Client: The target is adenylate cyclase from Planctomycetia, possibly just one domain of it.

Target sequence: MLEVEVKYRNADRAAAVATLLDWGAALAQDRTDVDLYLSAPDRDLKAADEAFRLRRIGPKNYLTYKGPRRDTETKTRPEIEVALADGDAVATDAERLLLALGYKPVTVVRKKRRVYQFHRDEFELEACFDSVDRVGEFVELEIMAEEARYETAKATLLTVAAELGLTDKEPRSYLAMVLEAQARGEA

Starting binder: MLTEEDYRLMRGAYEDFMEIMAAIMRAGLSGELSPEQTEAEMARARAQYEKNMARFLEERRAQ

In silico complex, binder last:
């Protein structure tokens, strides 16, 4: 299964949500993600178009590897995610373990995310409404699709985006945007 | 029966509903919508919210 996604900026959030609700979409998640991104001691993740993070969602902890993007029209990537035990102490120990192995903090990306779920044709879609600290508001559309259905999933996703009034694609990851903001001297 | 997560989702849905209502009101005040259109759009949004919340609660009652 592939996760096909596209990110949009400058959305009219109220209008998009109203349209989703007219389609019968359900609010499935309302969460805060605190993502500590890390560099590796043995390879340049940024140069390889890769990312590694410790994600915290309330008491839940995850380690996530993201591989290089598959294409330029979407943000489709290989992902490997491992759930850790719950709790702040586990997150602290996981970070300490990685630091001991030579990993280093790059930055923290903190966001609030609301997820609406709905269907279009054979696909299950998610619309994610993100408020990302220091970089702003975004909407991501996502489809889980098998390899053979990738092109159809991409076309469906772009059609749905247009119907939601989402036109201004944002090709950068949140990590890239936070790093760019930090380089300009913003905290 | 209702979990902490359920209450968080209900709060989020209500917040989104209130933002939709605020956007309709702003369009009415700016003249983009007439007073009659504003009332109709607000009634429609409220009815949709109530329908969605009723479904949400019914699904939780069955669990």
């Amino acid at each position: 299964m592939l996760e096909v996604e596209v990110k949009y900026r400058n959305a009219d959030r109220a209008a998009a949500v109203a349209t989703l609700l007219d389609w019968g979409a359900a609010l499935a998640q309302d969460r805060t993600d605190v993502d500590l991104y890390l560099s590796a001691p043995d390879r340049d993740l940024k140069a390889a178009d890769e990312a590694f993070r410790l994600r915290r969602i309330g008491p839940k902890n995850y380690l996530t590897y993201k591989g290089p993007r598959r294409d330029t029209e979407t943000k489709t990537r290989p992902e490997i995610e491992v759930a850790l035990a719950d709790g702040d102490a586990v997150a602290t120990d996981a970070e300490r373990l990685l630091l001991a192995l030579g990993y280093k903090p790059v930055t923290v990306v903190r966001k609030k995310r609301r997820v609406y779920q709905f269907h279009r044709d054979e696909f299950e879609l998610e619309a994610c409404f993100d408020s990302v600290d220091r970089v702003g508001e975004f909407v991501e559309l996502e489809i889980m699709a098998e390899e053979a259905r990738y092109e159809t999933a991409k076309a469906t996703l772009l059609t749905v985006a247009a119907e939601l009034g989402l036109t201004d694609k944002e090709p950068r990851s949140y990590l890239a945007m936070v790093l760019e903001a930090q380089a300009r001297g913003e905290a | 029966m209702l979990t902490e997560e359920d209450y968080r989702l209900m709060r989020g849905a209500y917040e989104d509903f209130m933002e939709i209502m605020a956007a309709i009101m702003r369009a009415g005040l700016s003249g983009e919508l007439s007073p009659e259109q504003t009332e109709a759009e607000m009634a429609r949004a409220r009815a949709q919210y109530e329908k969605n919340m009723a479904r949400f609660l019914e699904e939780r009652r069955a669990q």

Consultant: All the structures and binding changes here are computational predictions, not laboratory observations.

Client: Round one puts Glu15Ser, Ile20Val and Gln48Leu into the binder. Glu15 forms a salt bridge with target Arg114, Ile20 rests against target Ala14, Val17 and Ala18, and Gln48 touches target Leu21. What happens?

Consultant: The combination is predicted to weaken binding greatly, so the starting binder remains the working design. No reliable bound arrangement emerges from which to read new contacts. Losing a charge and shortening a hydrophobic side chain could both hurt, but the three effects can't be separated.

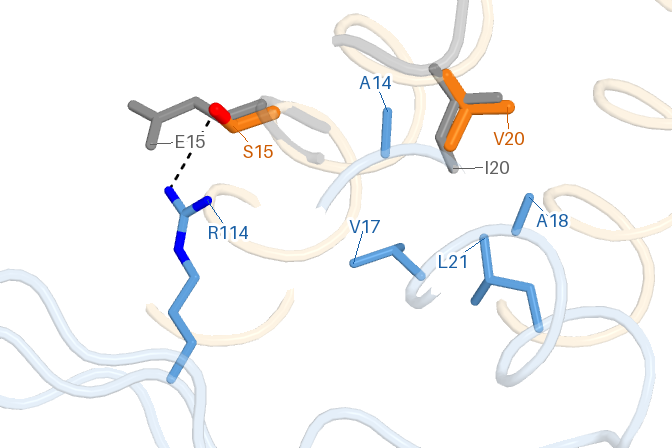
Ile20Val and Glu15Ser near target Ala14, Val17, Ala18 and Arg114, with old side chains gray, new ones orange and target residues blue. In every panel, a dashed line is a polar contact in that particular model; only those that persist from model to model count as bonds in the text.

Client: Round two tries Arg8Ser, Leu9Ile and Glu15Lys, all on the binder's first helix. Arg8 hydrogen-bonds to the backbone of target Asp30, Leu9 lies along the target strand at Leu27, Ala28 and Gln29, and Glu15 pairs with target Arg114.

Consultant: Predicted binding is much weaker, and the binder's placement is uncertain. Lysine would put a positive charge beside the target's arginine, a plausible cost, though the other mutations may contribute.

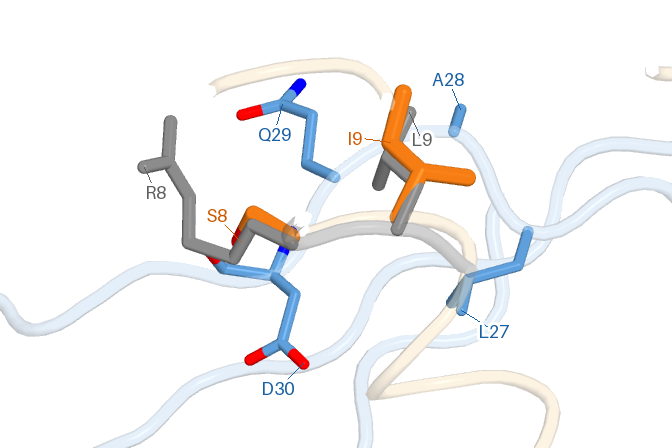
Leu9Ile and Arg8Ser, overlaid on the working design's pose, beside target Leu27 through Asp30.

Client: Round three is Asp16Phe alone. Binder Asp16 makes salt bridges with target Arg13 and Arg114, hydrogen-bonds to target Tyr116 and touches target Val17.

Consultant: This is predicted to weaken binding. There is no dependable picture of the complex, but phenylalanine has neither the charge nor the oxygen atoms of aspartate, so it probably can't sustain that polar network.

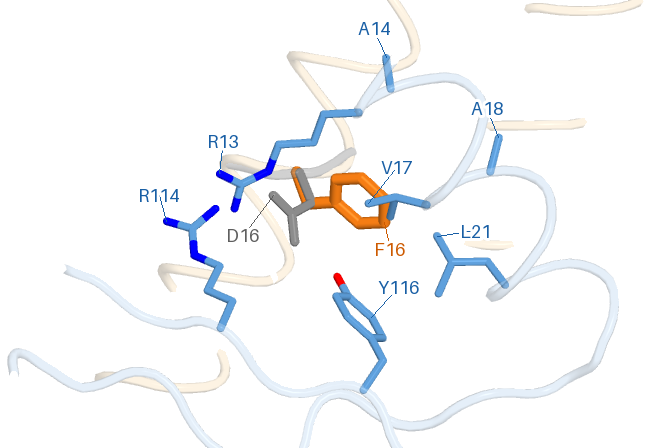
Asp16Phe, superimposed on the working design, among target Arg13, Val17, Arg114 and Tyr116.

Client: What about round four, with Leu9Glu, Glu19Gln and Asn52Met? Leu9 covers the target strand, while Glu19 only grazes target Ala14 and Asn52 just brushes target Leu21.

Consultant: Together they are predicted to weaken binding sharply, leaving no clear docking position. A charge in place of the leucine's hydrophobic contact is a reasonable suspect, although this round doesn't isolate it.

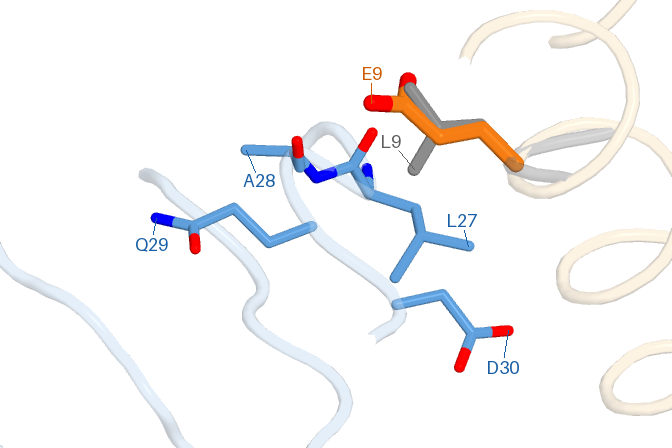
Leu9Glu, placed in the working design's pose, next to target Leu27 through Asp30.

Client: Round five combines Leu9Glu, Gly12Ala and Gln48Leu. Leu9 meets the same strand, the backbone of Gly12 hydrogen-bonds to target Arg114, and Gln48 leans on target Leu21.

Consultant: A large weakening is predicted, with no trustworthy contacts to inspect. Leu9Glu and Gln48Leu each appear in an earlier losing combination, but none of these three mutations can be judged individually here.

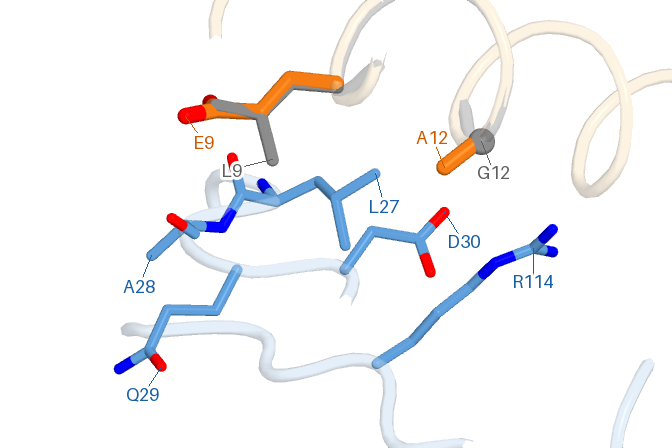
Leu9Glu and Gly12Ala, overlaid on the working design, with target Leu27 through Asp30 and Arg114.

Client: Round six makes only Ile20Met, where the binder meets Ala14, Val17 and Ala18 on the target helix.

Consultant: That is predicted to weaken binding severely, and the bound position becomes unclear. Both residues are hydrophobic, so shape is the likely issue. Compact, branched isoleucine may fit these small side chains better than long, flexible methionine.

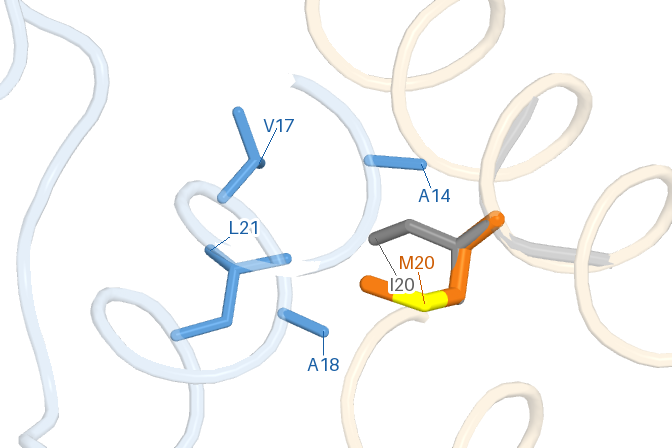
Ile20Met, superimposed on the working design, facing target Ala14, Val17, Ala18 and Leu21.

Client: Round seven is Gln48Tyr on the binder's second helix, at the contact with target Leu21. How does it fare?

Consultant: Binding is predicted to weaken greatly. The tyrosine's contacts can't be assigned with confidence, but a rigid ring may be harder to accommodate here than a flexible chain with a polar tip.

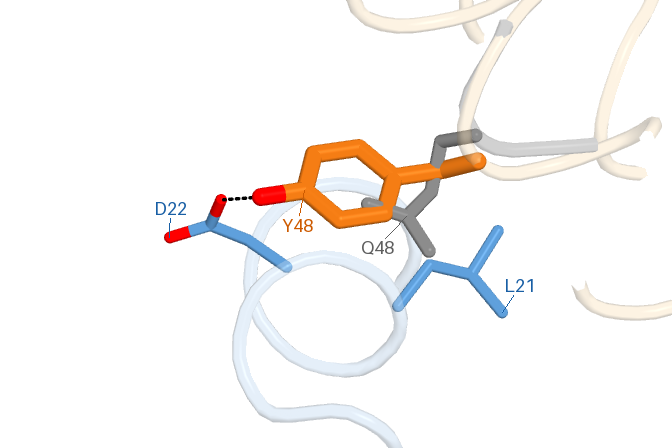
Gln48Tyr beside target Leu21 and Asp22.

Client: Round eight brings Leu9Thr, Gly12Tyr and Gln48Ile. The original residues touch the target's strand, Arg114 and Leu21, respectively.

Consultant: The set is predicted to weaken binding by a wide margin, without a convincing complex. Tyrosine might crowd the space around the glycine, and threonine offers less hydrophobic surface than leucine, but the cause remains unresolved.

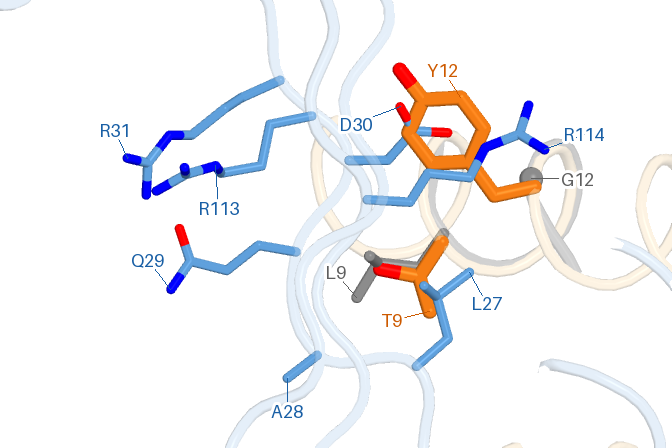
Leu9Thr and Gly12Tyr, laid over the working design, near target Leu27 through Asp30 and Arg114.

Client: Round nine tries Asp16Tyr, replacing the aspartate that engages target Arg13, Val17, Arg114 and Tyr116.

Consultant: Predicted binding weakens drastically, and no settled arrangement appears. As with phenylalanine, a bulky neutral ring seems a poor substitute for a small acid beside arginines, even with a hydroxyl added.

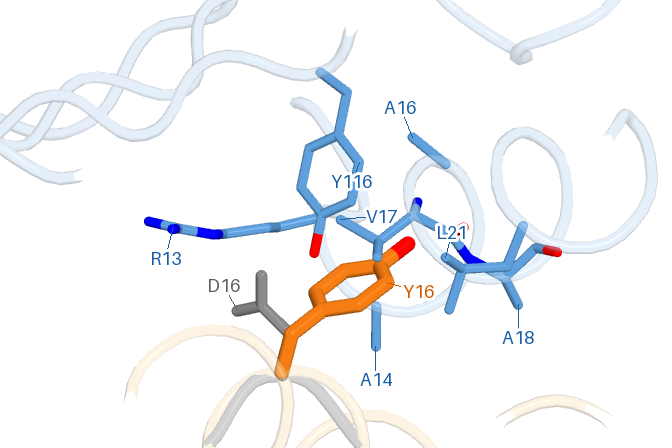
Asp16Tyr, set in the working design's pose, with target Arg13, Val17 and Tyr116.

Client: Round ten is Arg8Asn. Binder Arg8 lies against target Asp30 and hydrogen-bonds to its backbone.

Consultant: The mutation is predicted to weaken binding greatly, with the placement left in doubt. Asparagine is shorter and uncharged, so lost reach or charge could matter. It also favors helices less than arginine does.

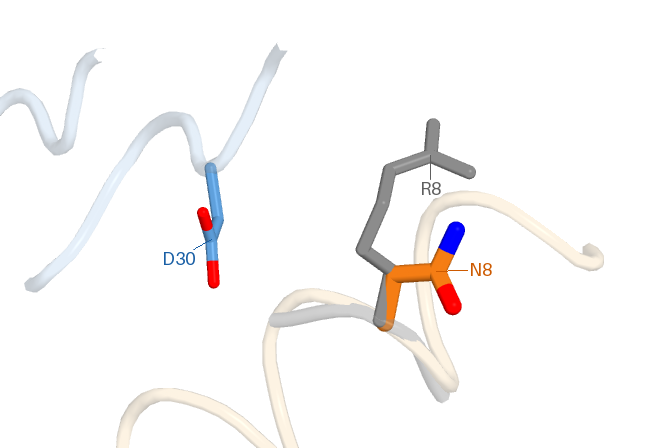
Arg8Asn near target Asp30.

Client: Round eleven has Glu15Tyr, Asp16Glu and Arg44His. Both binder acids pair with target Arg114, and binder Arg44 forms a salt bridge with target Asp22.

Consultant: Much weaker binding is predicted, and the new contacts are uncertain. Tyrosine removes a charge, glutamate shifts one outward and histidine is mostly neutral, so several salt bridges may suffer at once.

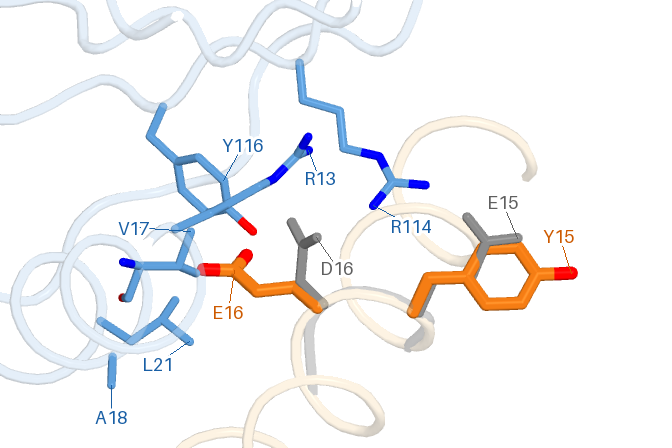
Asp16Glu and Glu15Tyr, overlaid on the working design, near target Arg13, Val17, Arg114 and Tyr116.

Client: And round twelve, with Arg8Leu, Leu9Met and Glu15His? Those positions touch the target's Asp30, Leu27 through Gln29, and Arg114, respectively.

Consultant: They are predicted to weaken binding heavily, giving no credible bound structure. Removing the charged partners of target Asp30 and Arg114 could explain it, though the methionine may also fit poorly.

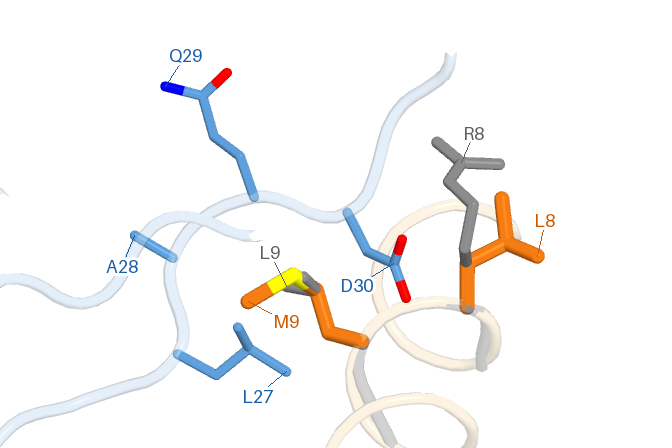
Leu9Met and Arg8Leu, superimposed on the working design, along target Leu27 through Asp30.

Client: Round thirteen uses Leu9Gln, Glu15Asp and Gln48Thr, at the contacts with the target's strand, Arg114 and Leu21.

Consultant: Predicted binding is far weaker and the docking unreliable, so the working design is still the starting sequence. Aspartate keeps the charge with less reach, while glutamine makes a hydrophobic position polar. Any of the three might be responsible.

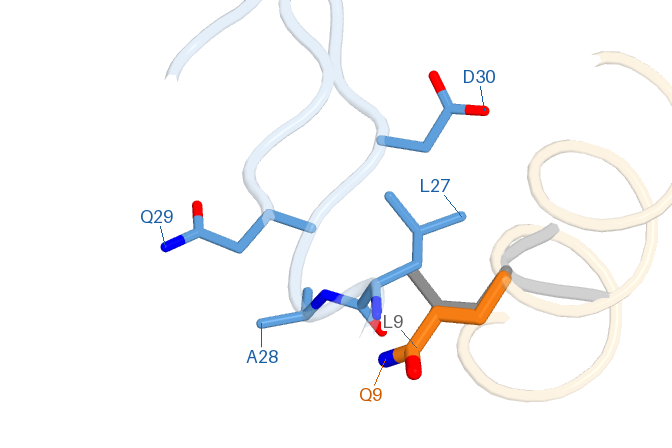
Leu9Gln, placed in the working design's pose, beside target Leu27 through Asp30.

Client: Round fourteen is Gly12Ala by itself. The glycine's contact is its backbone hydrogen bond to target Arg114.

Consultant: This is predicted to strengthen binding, and Gly12Ala enters the working design. Ala12 keeps the hydrogen bond and now nestles against target Asp30 and Arg114, although binder Arg8 loses its bond to the Asp30 backbone. The methyl group probably fills a small gap and may steady the helix. That suggests the loss in round five comes from the accompanying mutations.

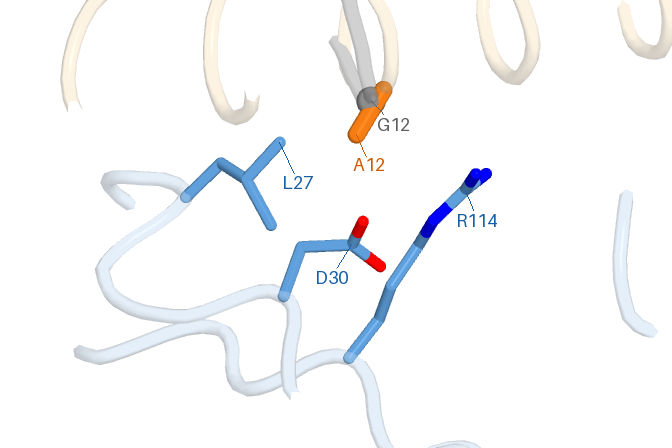
Gly12Ala with target Leu27, Asp30 and Arg114.

Client: Round fifteen makes Met21Gln on the binder's first helix. Met21 has no lasting contact with the target.

Consultant: It is predicted to weaken binding greatly and is dropped. The complex is poorly defined, and interface contacts don't explain the loss. Perhaps methionine supports the binder's own fold in a way polar glutamine can't.

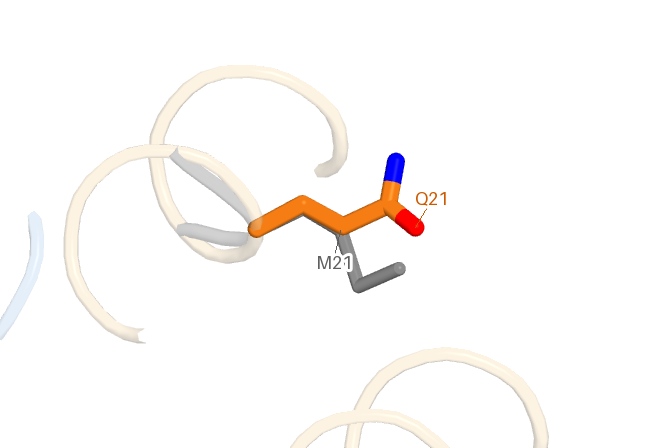
Met21Gln, overlaid on the working design, with no target residue close enough to draw.

Client: Round sixteen changes the binder's second helix with Ala40Ser, Ala45His and Gln48Arg. Neither alanine touches the target consistently, and Gln48 rests on target Leu21.

Consultant: These are predicted to strengthen binding greatly, and all three join Gly12Ala in the working design. Arg48 keeps the Leu21 contact and adds a salt bridge to target Asp22. His45 reaches target Ala18, while Ser40 makes no persistent contact. Binder Leu9 also shifts its packing from target Ala28 to Leu27.

Arginine plausibly suits this spot because its flexible stem can lie against leucine while its charged tip meets aspartate. Still, the gain belongs to the set, since no variant separates the mutations.

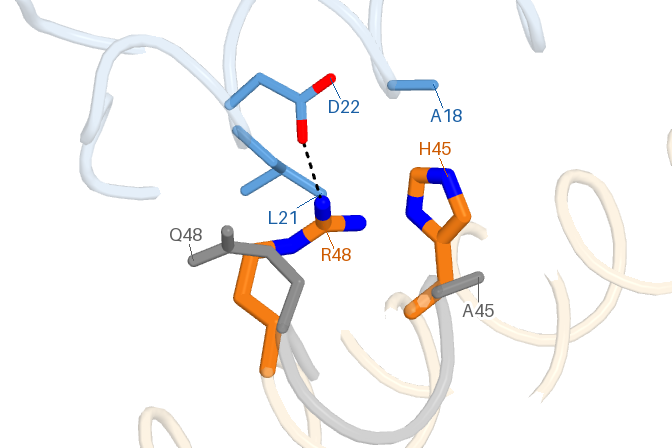
Gln48Arg and Ala45His facing target Ala18, Leu21 and Asp22.

Client: Round seventeen is Glu5Tyr. Binder Glu5 only skims target Ala28.

Consultant: Predicted binding is essentially unchanged, so Glu5 stays. Tyr5 hydrogen-bonds to the backbone of target Asp30, and binder Arg8 gains a backbone hydrogen bond, packing and a salt bridge with that same residue. Meanwhile binder Leu9 loses target Leu27, so the gains and the loss may cancel.

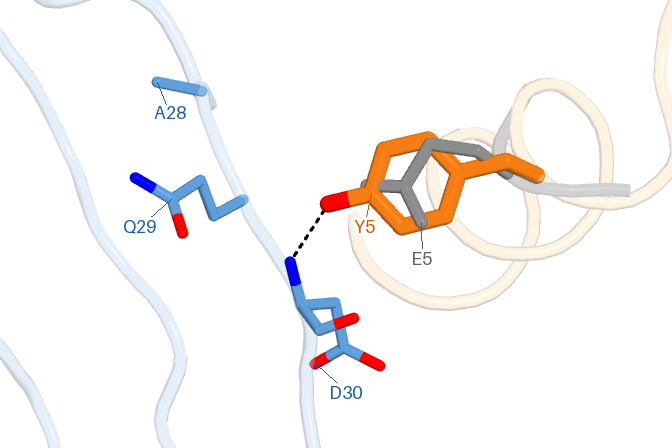
Glu5Tyr beside target Ala28, Gln29 and Asp30.

Client: Round eighteen tries Glu5Met, at that same glancing contact with target Ala28.

Consultant: Binding is predicted to stay about the same, and the mutation isn't kept. Met5 finds no stable partner, though binder Arg8 regains its hydrogen bond to the backbone of target Asp30. Position 5 appears peripheral enough to tolerate quite different side chains.

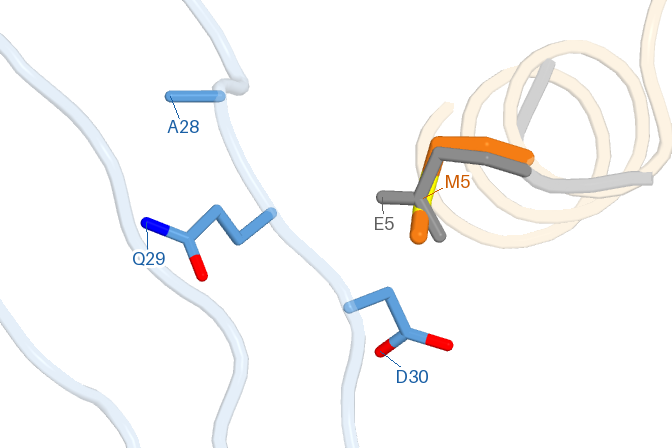
Glu5Met near target Ala28, Gln29 and Asp30.

Client: Which design comes out best overall?

Consultant: The one from round sixteen, carrying Gly12Ala, Ala40Ser, Ala45His and Gln48Arg. It is predicted to bind far more strongly than the starting binder, with a confidently modelled interface.

Final binder: MLTEEDYRLMRAAYEDFMEIMAAIMRAGLSGELSPEQTESEMARHRARYEKNMARFLEERRAQ

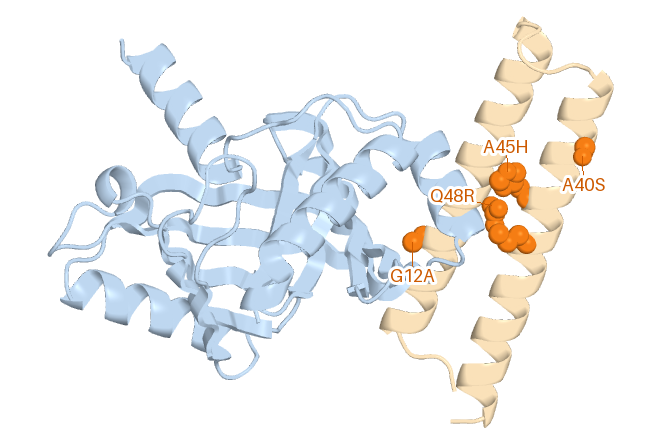
The whole final complex, with the target pale blue, the binder pale orange and side chains that differ from the start as orange spheres.

Client: So what does this target want from a binder?

Consultant: The predictions favor complementary charges around closely fitted hydrophobic contacts. On the binder's first helix, the acids Glu15 and Asp16 pair with target Arg114, and Asp16 also hydrogen-bonds to target Tyr116. A small alanine at position 12 fits against target Asp30 and Arg114. Leu9 covers target Leu27 and Gln29, while branched Ile20 fits target Ala14, Val17 and Ala18.

On the second helix, they favor arginines at 44 and 48 beside target Asp22, with Arg48 also lying on target Leu21 and His45 on target Ala18. The evidence for binder positions 9, 15, 44 and 45, and for Arg48, is less direct, because it comes from contacts and combined mutations.

They disfavor aromatic rings at binder position 16, methionine at 20 and tyrosine at 48. They also favor keeping Arg8 and Met21. Neither has a steady target contact in the final complex, yet Arg8Asn and Met21Gln are each predicted to weaken binding greatly.